The target was a bacterial cold shock protein: MANGTVKWFNATKGYGFIAPEDGGADVFVHIRQVEQSGMSELQDNQKVSYEVETGRNGKSQATNIQAA

The starting binder was a nanobody of 126 residues: QVQLVESGGGPVEAGGSLRLSCAASGRIDDILELAWFRQAPGKEREFLSVLDWYGDETSIADSVKGRFTMSRDPAKITVYLQMNGLKPEDTAVYYCAAMTTVTETEPYKASDVDDWGQGTQVTVSS

Folding the sequences together gives this model.
């Protein structure tokens, strides 16, 4: 479980980025992951908790996103 | 996974034109960007063009700017690469590529691609 703040999210583009609380690299979040958490979008500057999943090509994304 | 099928390749004379097509299927709702790459014999895959599917914006590599144009068919998940003024140096396998995750790093590299097509051969004779 990691904590961060939504840097920006654009529901029309279908993705956004979370700035990690500890100052690491921004974490990509796909709208499908937001929908799987029961939300339709994230708000800029929203506080969230999340997991980081590494995909088959070595790229990471946020999963299991929850409002904090 | 997204499945990508390229078509429209073949032999063409120098100075000629071709239009490549790429049809996407499978988990198409995950697609954020579609791109064209090419691979000449003995070389690494080279980025050519990318389209932001929902924003309807394209970018094209400087090496082909003014000759190649990327577009889409809004009625289906299909993108095109219009290639004009073809040269023997353009001989390559042309690949369609899908990005279902996005990095903010530019320029696009083959390692950024989530799903590849099988490729279509373009051969430009002098």
């Amino acid at each position: 479980m990691a904590n961060g703040t939504v840097k920006w999210f654009n529901a029309t583009k279908g993705y956004g980025f979370i700035a990690p609380e500890d100052g690491g690299a921004d974490v990509f979040v796909h709208i499908r992951q937001v929908e799987q958490s029961g939300m339709s979008e994230l708000q800029d500057n929203q506080k969230v908790s999340y997991e980081v999943e590494t995909g088959r090509n070595g790229k990471s994304q946020a999963t299991n996103i929850q409002a904090a | 996974q997204v499945q990508l099928v390229e078509s429209g390749g073949g032999p063409v004379e120098a100075g000629g034109s071709l239009r490549l097509s790429c049809a996407a299927s499978g988990r198409i709702d995950d697609i954020l960007e579609l791109a064209w790459f090419r691979q000449a014999p003995g070389k690494e895959r080279e980025f050519l063009s990318v389209l932001d599917w929902y924003g309807d914006e394209t970018s094209i590599a400087d090496s082909v700017k003014g000759r190649f144009t990327m577009s889409r068919d809004p009625a289906k998940i299909t993108v095109y690469l219009q290639m004009n003024g073809l040269k023997p140096e353009d001989t390559a396998v042309y690949y369609c590529a899908a990005m279902t995750t996005v990095t903010e790093t530019e320029p696009y590299k083959a390692s950024d691609v989530d799903d590849w097509g099988q490729g279509t051969q373009v051969t430009v004779s002098s």

The site lay mainly on the target's β-strands. It included the aromatic residues Trp8, Tyr15, Phe17, Phe28 and His30, along with Lys7, Lys13, Arg32 and the stretch from Arg56 to Gln61. Residues are numbered sequentially along each chain, not by an antibody scheme. Nothing was measured in a laboratory: every structure was computed, and every effect was judged from the predicted interface. The starting nanobody could not be placed on the target with confidence.

The first variant combined G55D in CDR2 with T101I in CDR3, and predicted binding rose. A defined complex appeared, in which the binder's Asp55 formed a salt bridge with the target's Lys13. Ile101 lay against the target's Phe28, Lys59 and Gln61, and its backbone hydrogen-bonded to Lys59. A carboxylate suits a lysine, as a branched hydrocarbon suits an aromatic ring, but the pair did not reveal which mattered more. Both mutations were carried forward.

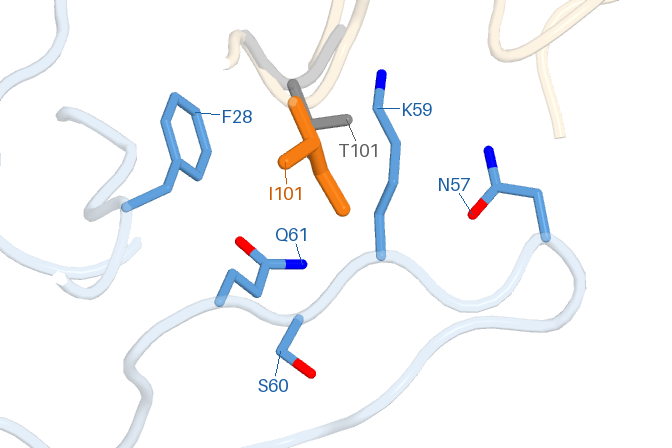
T101I beside the target's Phe28, Lys59 and Gln61, with the old side chain in gray, the new one in orange and target residues in blue. Here and below, any dashes link polar atoms that lie close in one sampled model; a bond that most other predictions lack is treated as absent in the text.

D55F with I101P made for a far worse predicted binder, and the pair was discarded. No reliable complex remained. Phenylalanine could not reproduce the salt bridge from Asp55 to the target's Lys13, while proline shortened the side chain that had met Phe28 and constrained the CDR3 backbone. Either could have contributed.

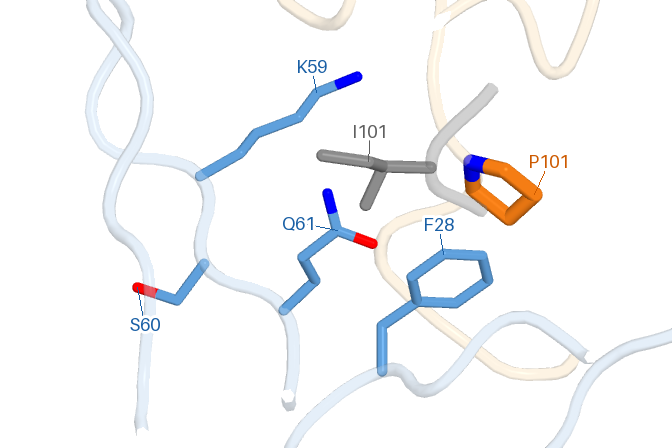
I101P with the target's Phe28, Lys59, Ser60 and Gln61.

Given D112Y and D114H in CDR3, the expected binding was greatly diminished. The binder's Asp112 had made a backbone hydrogen bond to the target's Lys59, and Asp114 had paired with the charge of that lysine while hydrogen-bonding to Asn57. With rings in place of both carboxylates, the binder's position became uncertain. This basic edge of the site probably favored acidic partners, and both aspartates were retained.

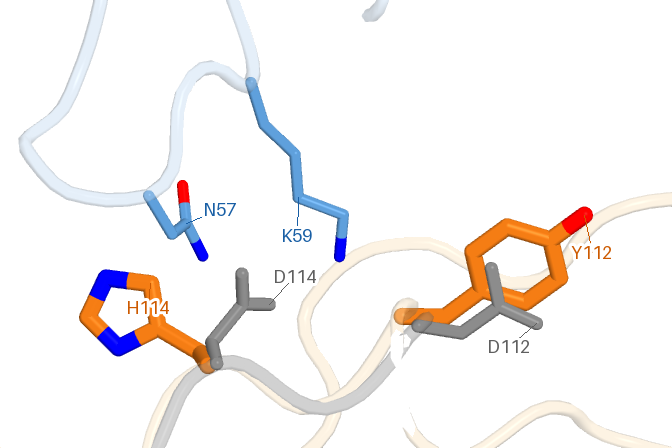
D112Y and D114H, laid onto the earlier design's pose, near the target's Asn57 and Lys59.

In the D52E variant, modelled recognition of the target was better, and this became the best design so far. Both aspartate and glutamate at this CDR2 position formed a salt bridge with the target's Lys13. The extra methylene may have allowed a more comfortable approach, although the contacts themselves showed no difference.

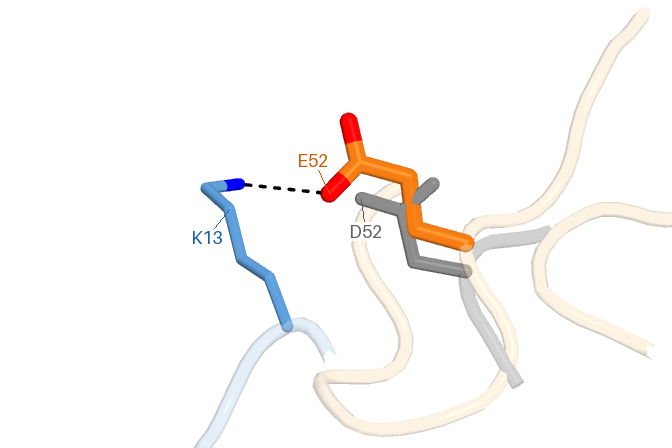
D52E and the target's Lys13.

When D29S in CDR1 was tried with I101T, predicted binding dropped. The binder's Asp29 had rested against the target's Arg32 and made a backbone hydrogen bond to it, whereas serine only grazed Arg32 and His30. Thr101 still met Phe28 and hydrogen-bonded to Lys59, but no longer packed against Lys59 or Gln61. A new salt bridge between the binder's Glu104 and the target's Lys7 evidently did not compensate, and neither mutation was kept.

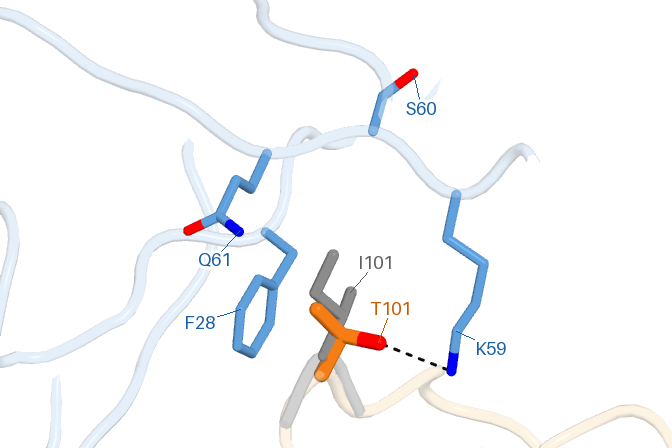
I101T with the target's Phe28, Lys59, Ser60 and Gln61.

L32H in CDR1 with E104W in CDR3 gave a much poorer binder in the prediction, with no dependable placement on the target. Leu32 had sat among the target's Gly14, Tyr15, Phe28 and His30, and Glu104 had leaned on Phe17. A polar imidazole may have suited the aromatic cluster badly, or the indole may have been too bulky. The two effects could not be separated, and the variant was set aside.

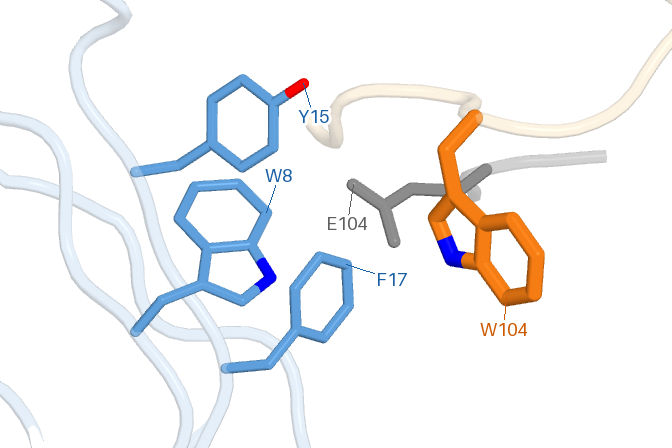
E104W, laid onto the earlier design's pose, near the target's Trp8, Tyr15 and Phe17.

With E104R alone, the expected binding was essentially unaltered. Arginine gave up the glutamate's contact with the target's Phe17 and only brushed Tyr15, while the binder's Thr103 and Asp114 gained packing against Lys59. The charge reversal was perhaps tolerated because Glu104 had no salt bridge to lose in this design. Glutamate stayed.

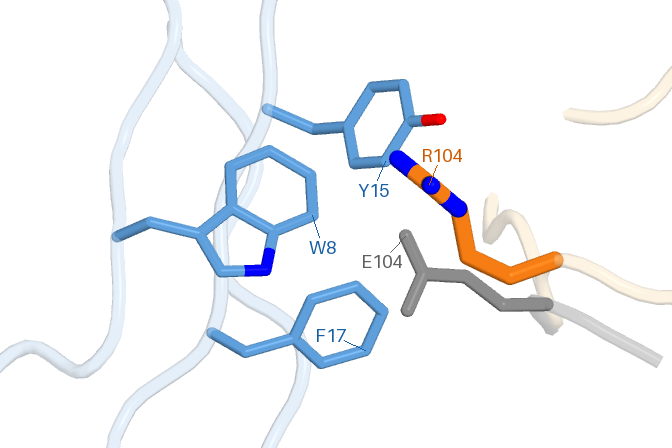
E104R near the target's Trp8, Tyr15 and Phe17.

In the L32I variant, computed recognition was far better. Isoleucine kept the leucine's contacts with the target's Tyr15, Phe28 and His30 but no longer pressed on Gly14. Elsewhere, the binder's Ile101 reached Ser60 and its Glu104 formed a salt bridge with Lys7. Because the two side chains are isomers, shape was the likely cause: branching at the β-carbon may have seated CDR1 better and let CDR3 settle too. This became the best design so far.

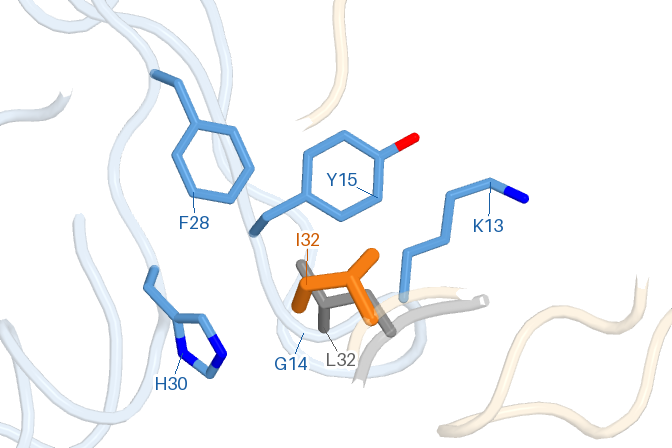
L32I among the target's Gly14, Tyr15, Phe28 and His30.

T103W and D115F were tried together in CDR3, and predicted binding fell. Thr103 had only skimmed the target's Phe17 and Lys59, whereas tryptophan lay against Lys59. Phe115 replaced the aspartate's salt bridge to Arg56 with packing. The binder's Tyr54 gained contact with His30, but its Gln1 lost Arg56 and its Ile101 lost Ser60. Those losses may have outweighed the added aromatic surface, and the pair was not adopted.

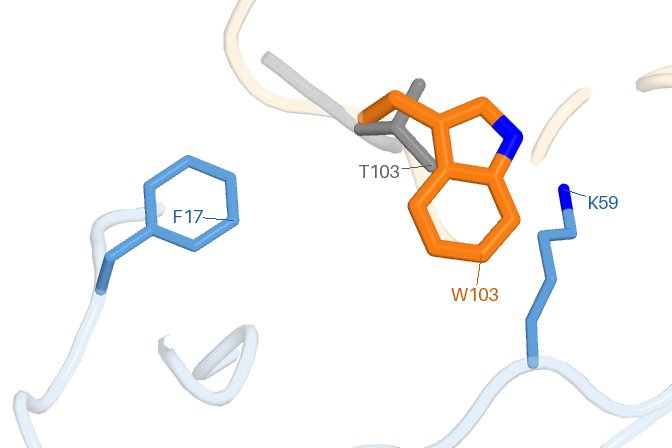
T103W beside the target's Phe17 and Lys59.

On its own, I101T made for a worse predicted binder, so isoleucine stayed. Threonine preserved the backbone hydrogen bond to the target's Lys59 and the packing on Phe28 and Lys59, but fell short of Ser60 and Gln61. Both residues are β-branched, which suggested that isoleucine's greater length and nonpolar surface were what counted.

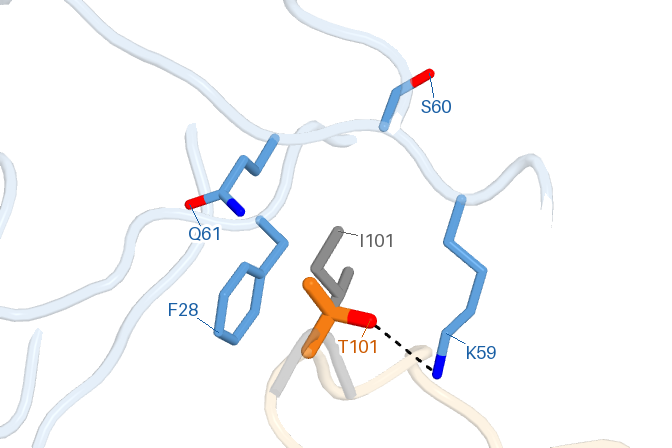
I101T facing the target's Phe28, Lys59, Ser60 and Gln61.

Given E33Q in CDR1 with T103W, the expected binding was improved. Glu33 had made no consistent contact, and glutamine only just reached the target's Tyr15. Trp103 again lay on Lys59, whose aliphatic stem and charged tip both suit an indole. The binder's Tyr54 gained packing on His30 and its Glu104 on Lys7, while Glu52 lost its salt bridge to Lys13. Since T103W had also appeared in a poorer variant, the gain could not be assigned to it alone. Both mutations entered the best design so far.

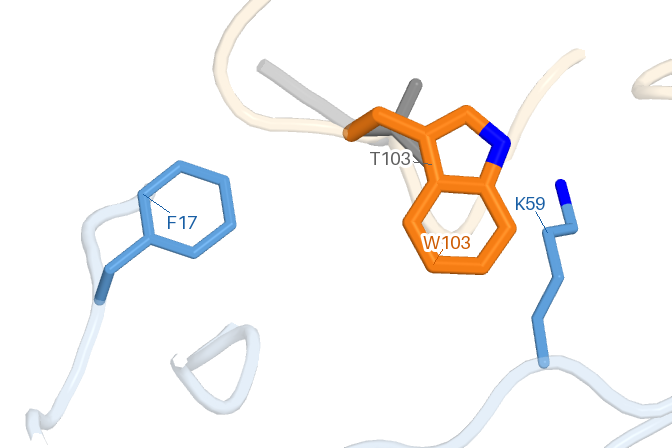
T103W with the target's Phe17 and Lys59.

When I101T was tested on this new background, modelled recognition was again poorer. Threonine held on to the target's Phe28 and Lys59 and let go of Ser60 and Gln61, just as before. The nearby tryptophan apparently could not stand in for the reach of Ile101, which was retained.

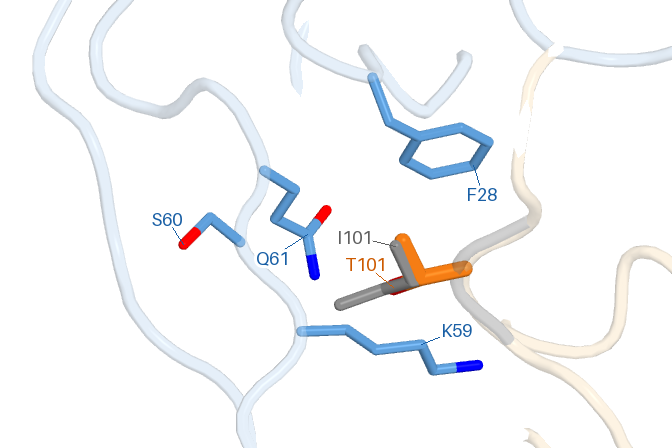
I101T near the target's Phe28, Lys59, Ser60 and Gln61.

With D56G in CDR2, predicted binding held about steady. Neither aspartate nor glycine made lasting contact with the target. The binder's Tyr54 lost its packing on His30 at little apparent cost, suggesting that this contact was dispensable. The mutation was not carried forward.

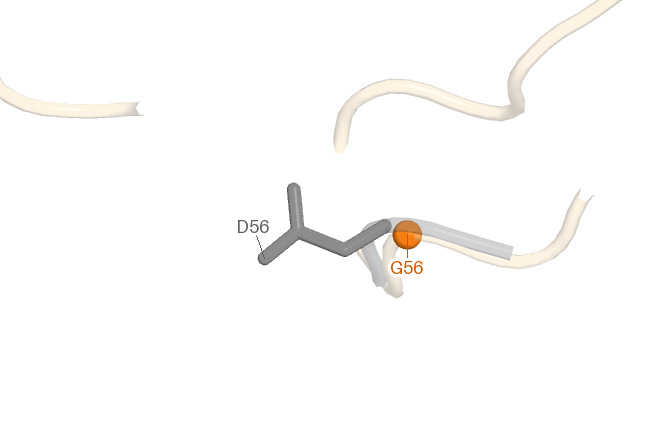
D56G, with no target residue close enough to be drawn.

E106K with D115F, both in CDR3, left the predicted binder much as it was. Position 106 stayed clear of the target with either charge. Phe115 again traded a salt bridge to the target's Arg56 for packing, and the binder's Asp114 also came to rest against that arginine. An aromatic ring can lie favorably along an arginine, which may have offset the lost ion pair. Neither mutation was kept.

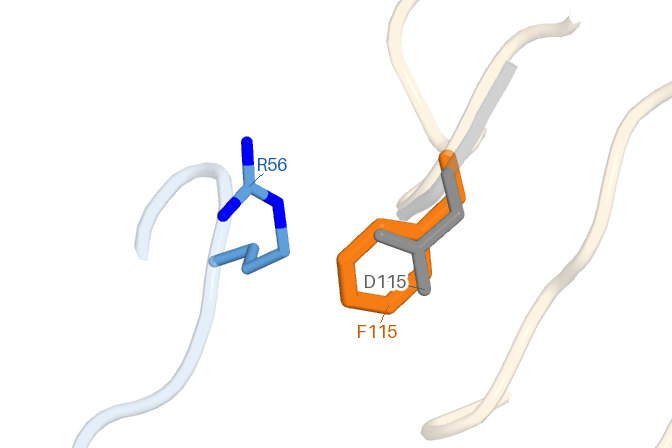
D115F and the target's Arg56.

Given T100N and S111G in CDR3, the expected binding was diminished, and the variant was dropped. Threonine and asparagine at 100 alike made only glancing contact with the target's Phe28, His30 and Arg56, as did serine and glycine at 111 with Asn57. The contacts did not explain the decline, though a more flexible loop was one possibility.

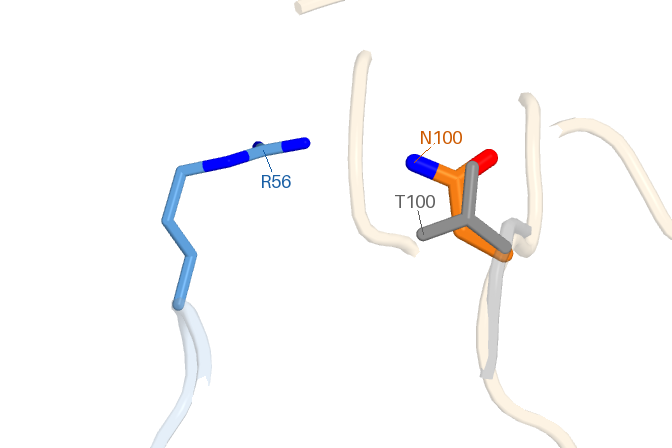
T100N near the target's Arg56.

In the M99D variant, computed recognition was poorer, and methionine was retained. Met99 of CDR3 had no persistent contact with the target, whereas aspartate formed a salt bridge with Lys59, and the binder's Asp30 gained another with Arg32. Methionine may have supported the loop from within, or the new carboxylate may have been costly to shield from water. Additional ion pairs did not guarantee a better prediction.

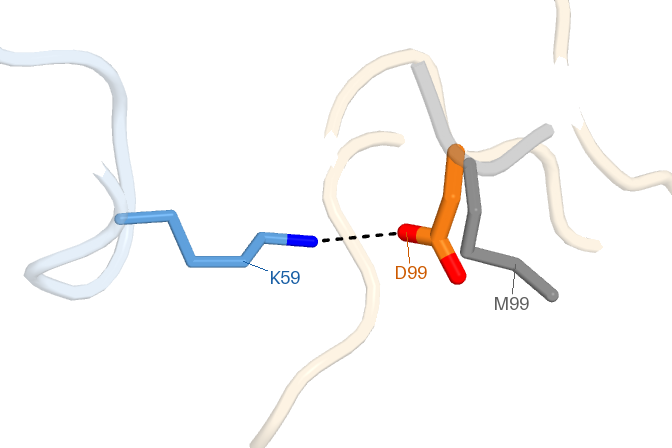
M99D and the target's Lys59.

When I101T was combined with E104R, predicted binding dropped steeply and no convincing complex remained. In the best design so far, the binder's Glu104 packed on the target's Lys7 and Phe17, formed a salt bridge with Lys7 and hydrogen-bonded to Trp8, despite lying near the like-charged Asp26. I101T alone had done less harm, so the arginine probably added to the damage by removing these interactions and bringing a positive charge toward Lys7. The pair was rejected.

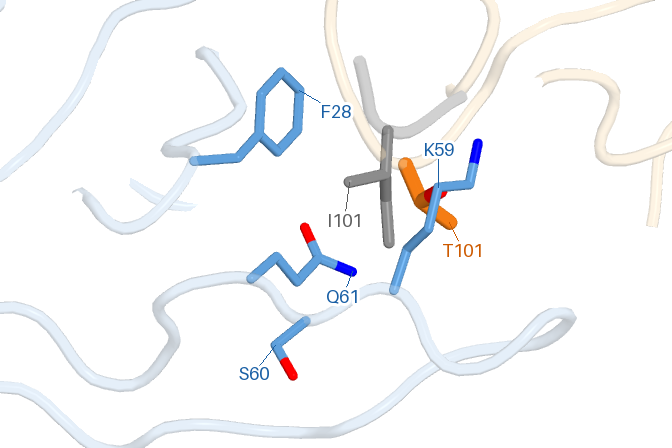
I101T, laid onto the earlier design's pose, with the target's Phe28, Lys59, Ser60 and Gln61.

The reversion I32L made for a far worse predicted binder and was not kept. Leucine met the target's Tyr15, Phe28 and His30 and once more pressed on Gly14. Meanwhile the binder's Tyr54 lost His30, and its Ile101 lost Ser60 and Gln61. This mirrored the earlier exchange and supported the inference that the shape of residue 32 governed how the other loops sat.

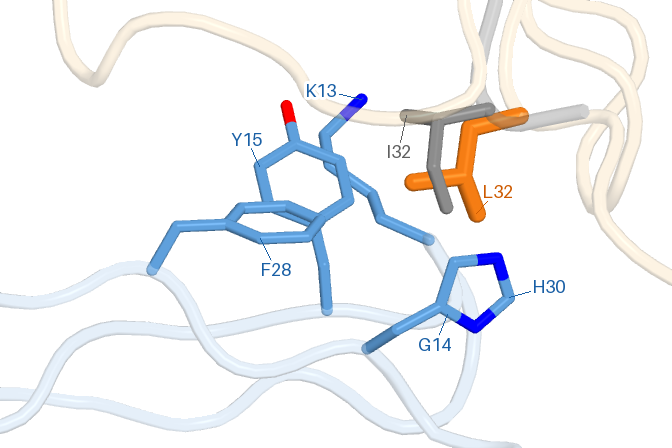
I32L among the target's Gly14, Tyr15, Phe28 and His30.

With I101P alone, the expected binding was diminished, and isoleucine remained. Proline packed on the target's Tyr15 and Phe28 but gave up Lys59, Ser60 and Gln61, including the backbone hydrogen bond. The binder's Thr100 took over hydrogen bonding to Lys59 and moved against Phe28, while Val102 lost Tyr15 and Phe28, and Trp103 lost Lys59. The loop appeared to have shifted into a less favorable register.

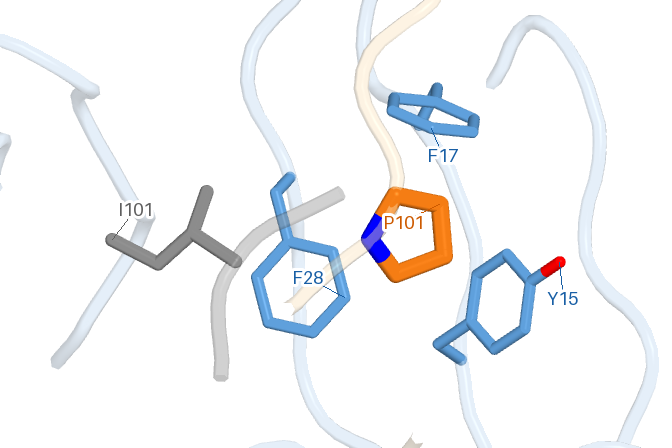
I101P, with the old binder laid onto the new pose, near the target's Tyr15, Phe17 and Phe28.

The best design overall carried L32I, E33Q, D52E, G55D, T101I and T103W. It formed a confidently modelled complex and was predicted to bind far better than the starting nanobody.

Its sequence was: QVQLVESGGGPVEAGGSLRLSCAASGRIDDIIQLAWFRQAPGKEREFLSVLEWYDDETSIADSVKGRFTMSRDPAKITVYLQMNGLKPEDTAVYYCAAMTIVWETEPYKASDVDDWGQGTQVTVSS

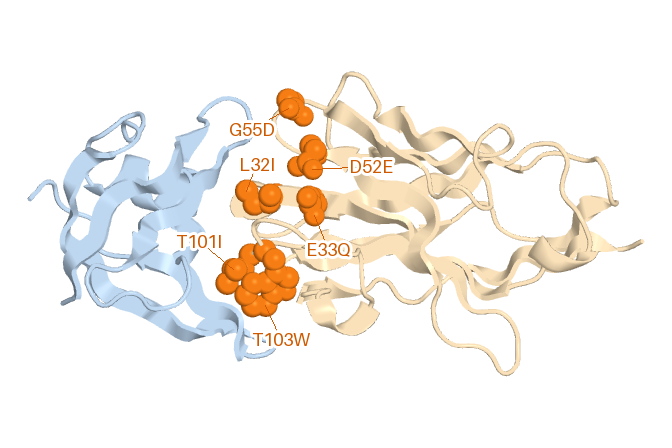
The whole final complex, with the target in pale blue, the binder in pale orange and the side chains that differ from the start as orange spheres.

The predictions favored a binder that covered the target's aromatic patch with well-fitted aliphatic side chains. The clearest preferences were for isoleucine at binder position 32, against Tyr15, Phe28 and His30, and isoleucine at 101, spanning Phe28 and Lys59 to Gln61 with a backbone hydrogen bond to Lys59. Around them, the binder's Val102 covered Tyr15 and Phe28, Tyr54 lay along Lys13, Gly14, His30 and Ile31, and Trp103 rested on Lys59, though their separate contributions were not established.

At the basic rim, the favored design presented acidic residues: Asp55 to the target's Lys13, Glu104 to Lys7, Asp114 to Lys59 and Asn57, and Asp29 against Arg32. Opposite Arg56, either aspartate or phenylalanine at 115 appeared workable, and binder positions 56 and 106 seemed permissive. The predictions argued against leucine at 32, threonine or proline at 101, and aspartate at 99, as well as against replacing Asp112 and Asp114 together with rings or placing arginine at 104 alongside threonine at 101. Charge pairing appeared useful around the edge, but the largest predicted gain came from a small change of shape at the aromatic center.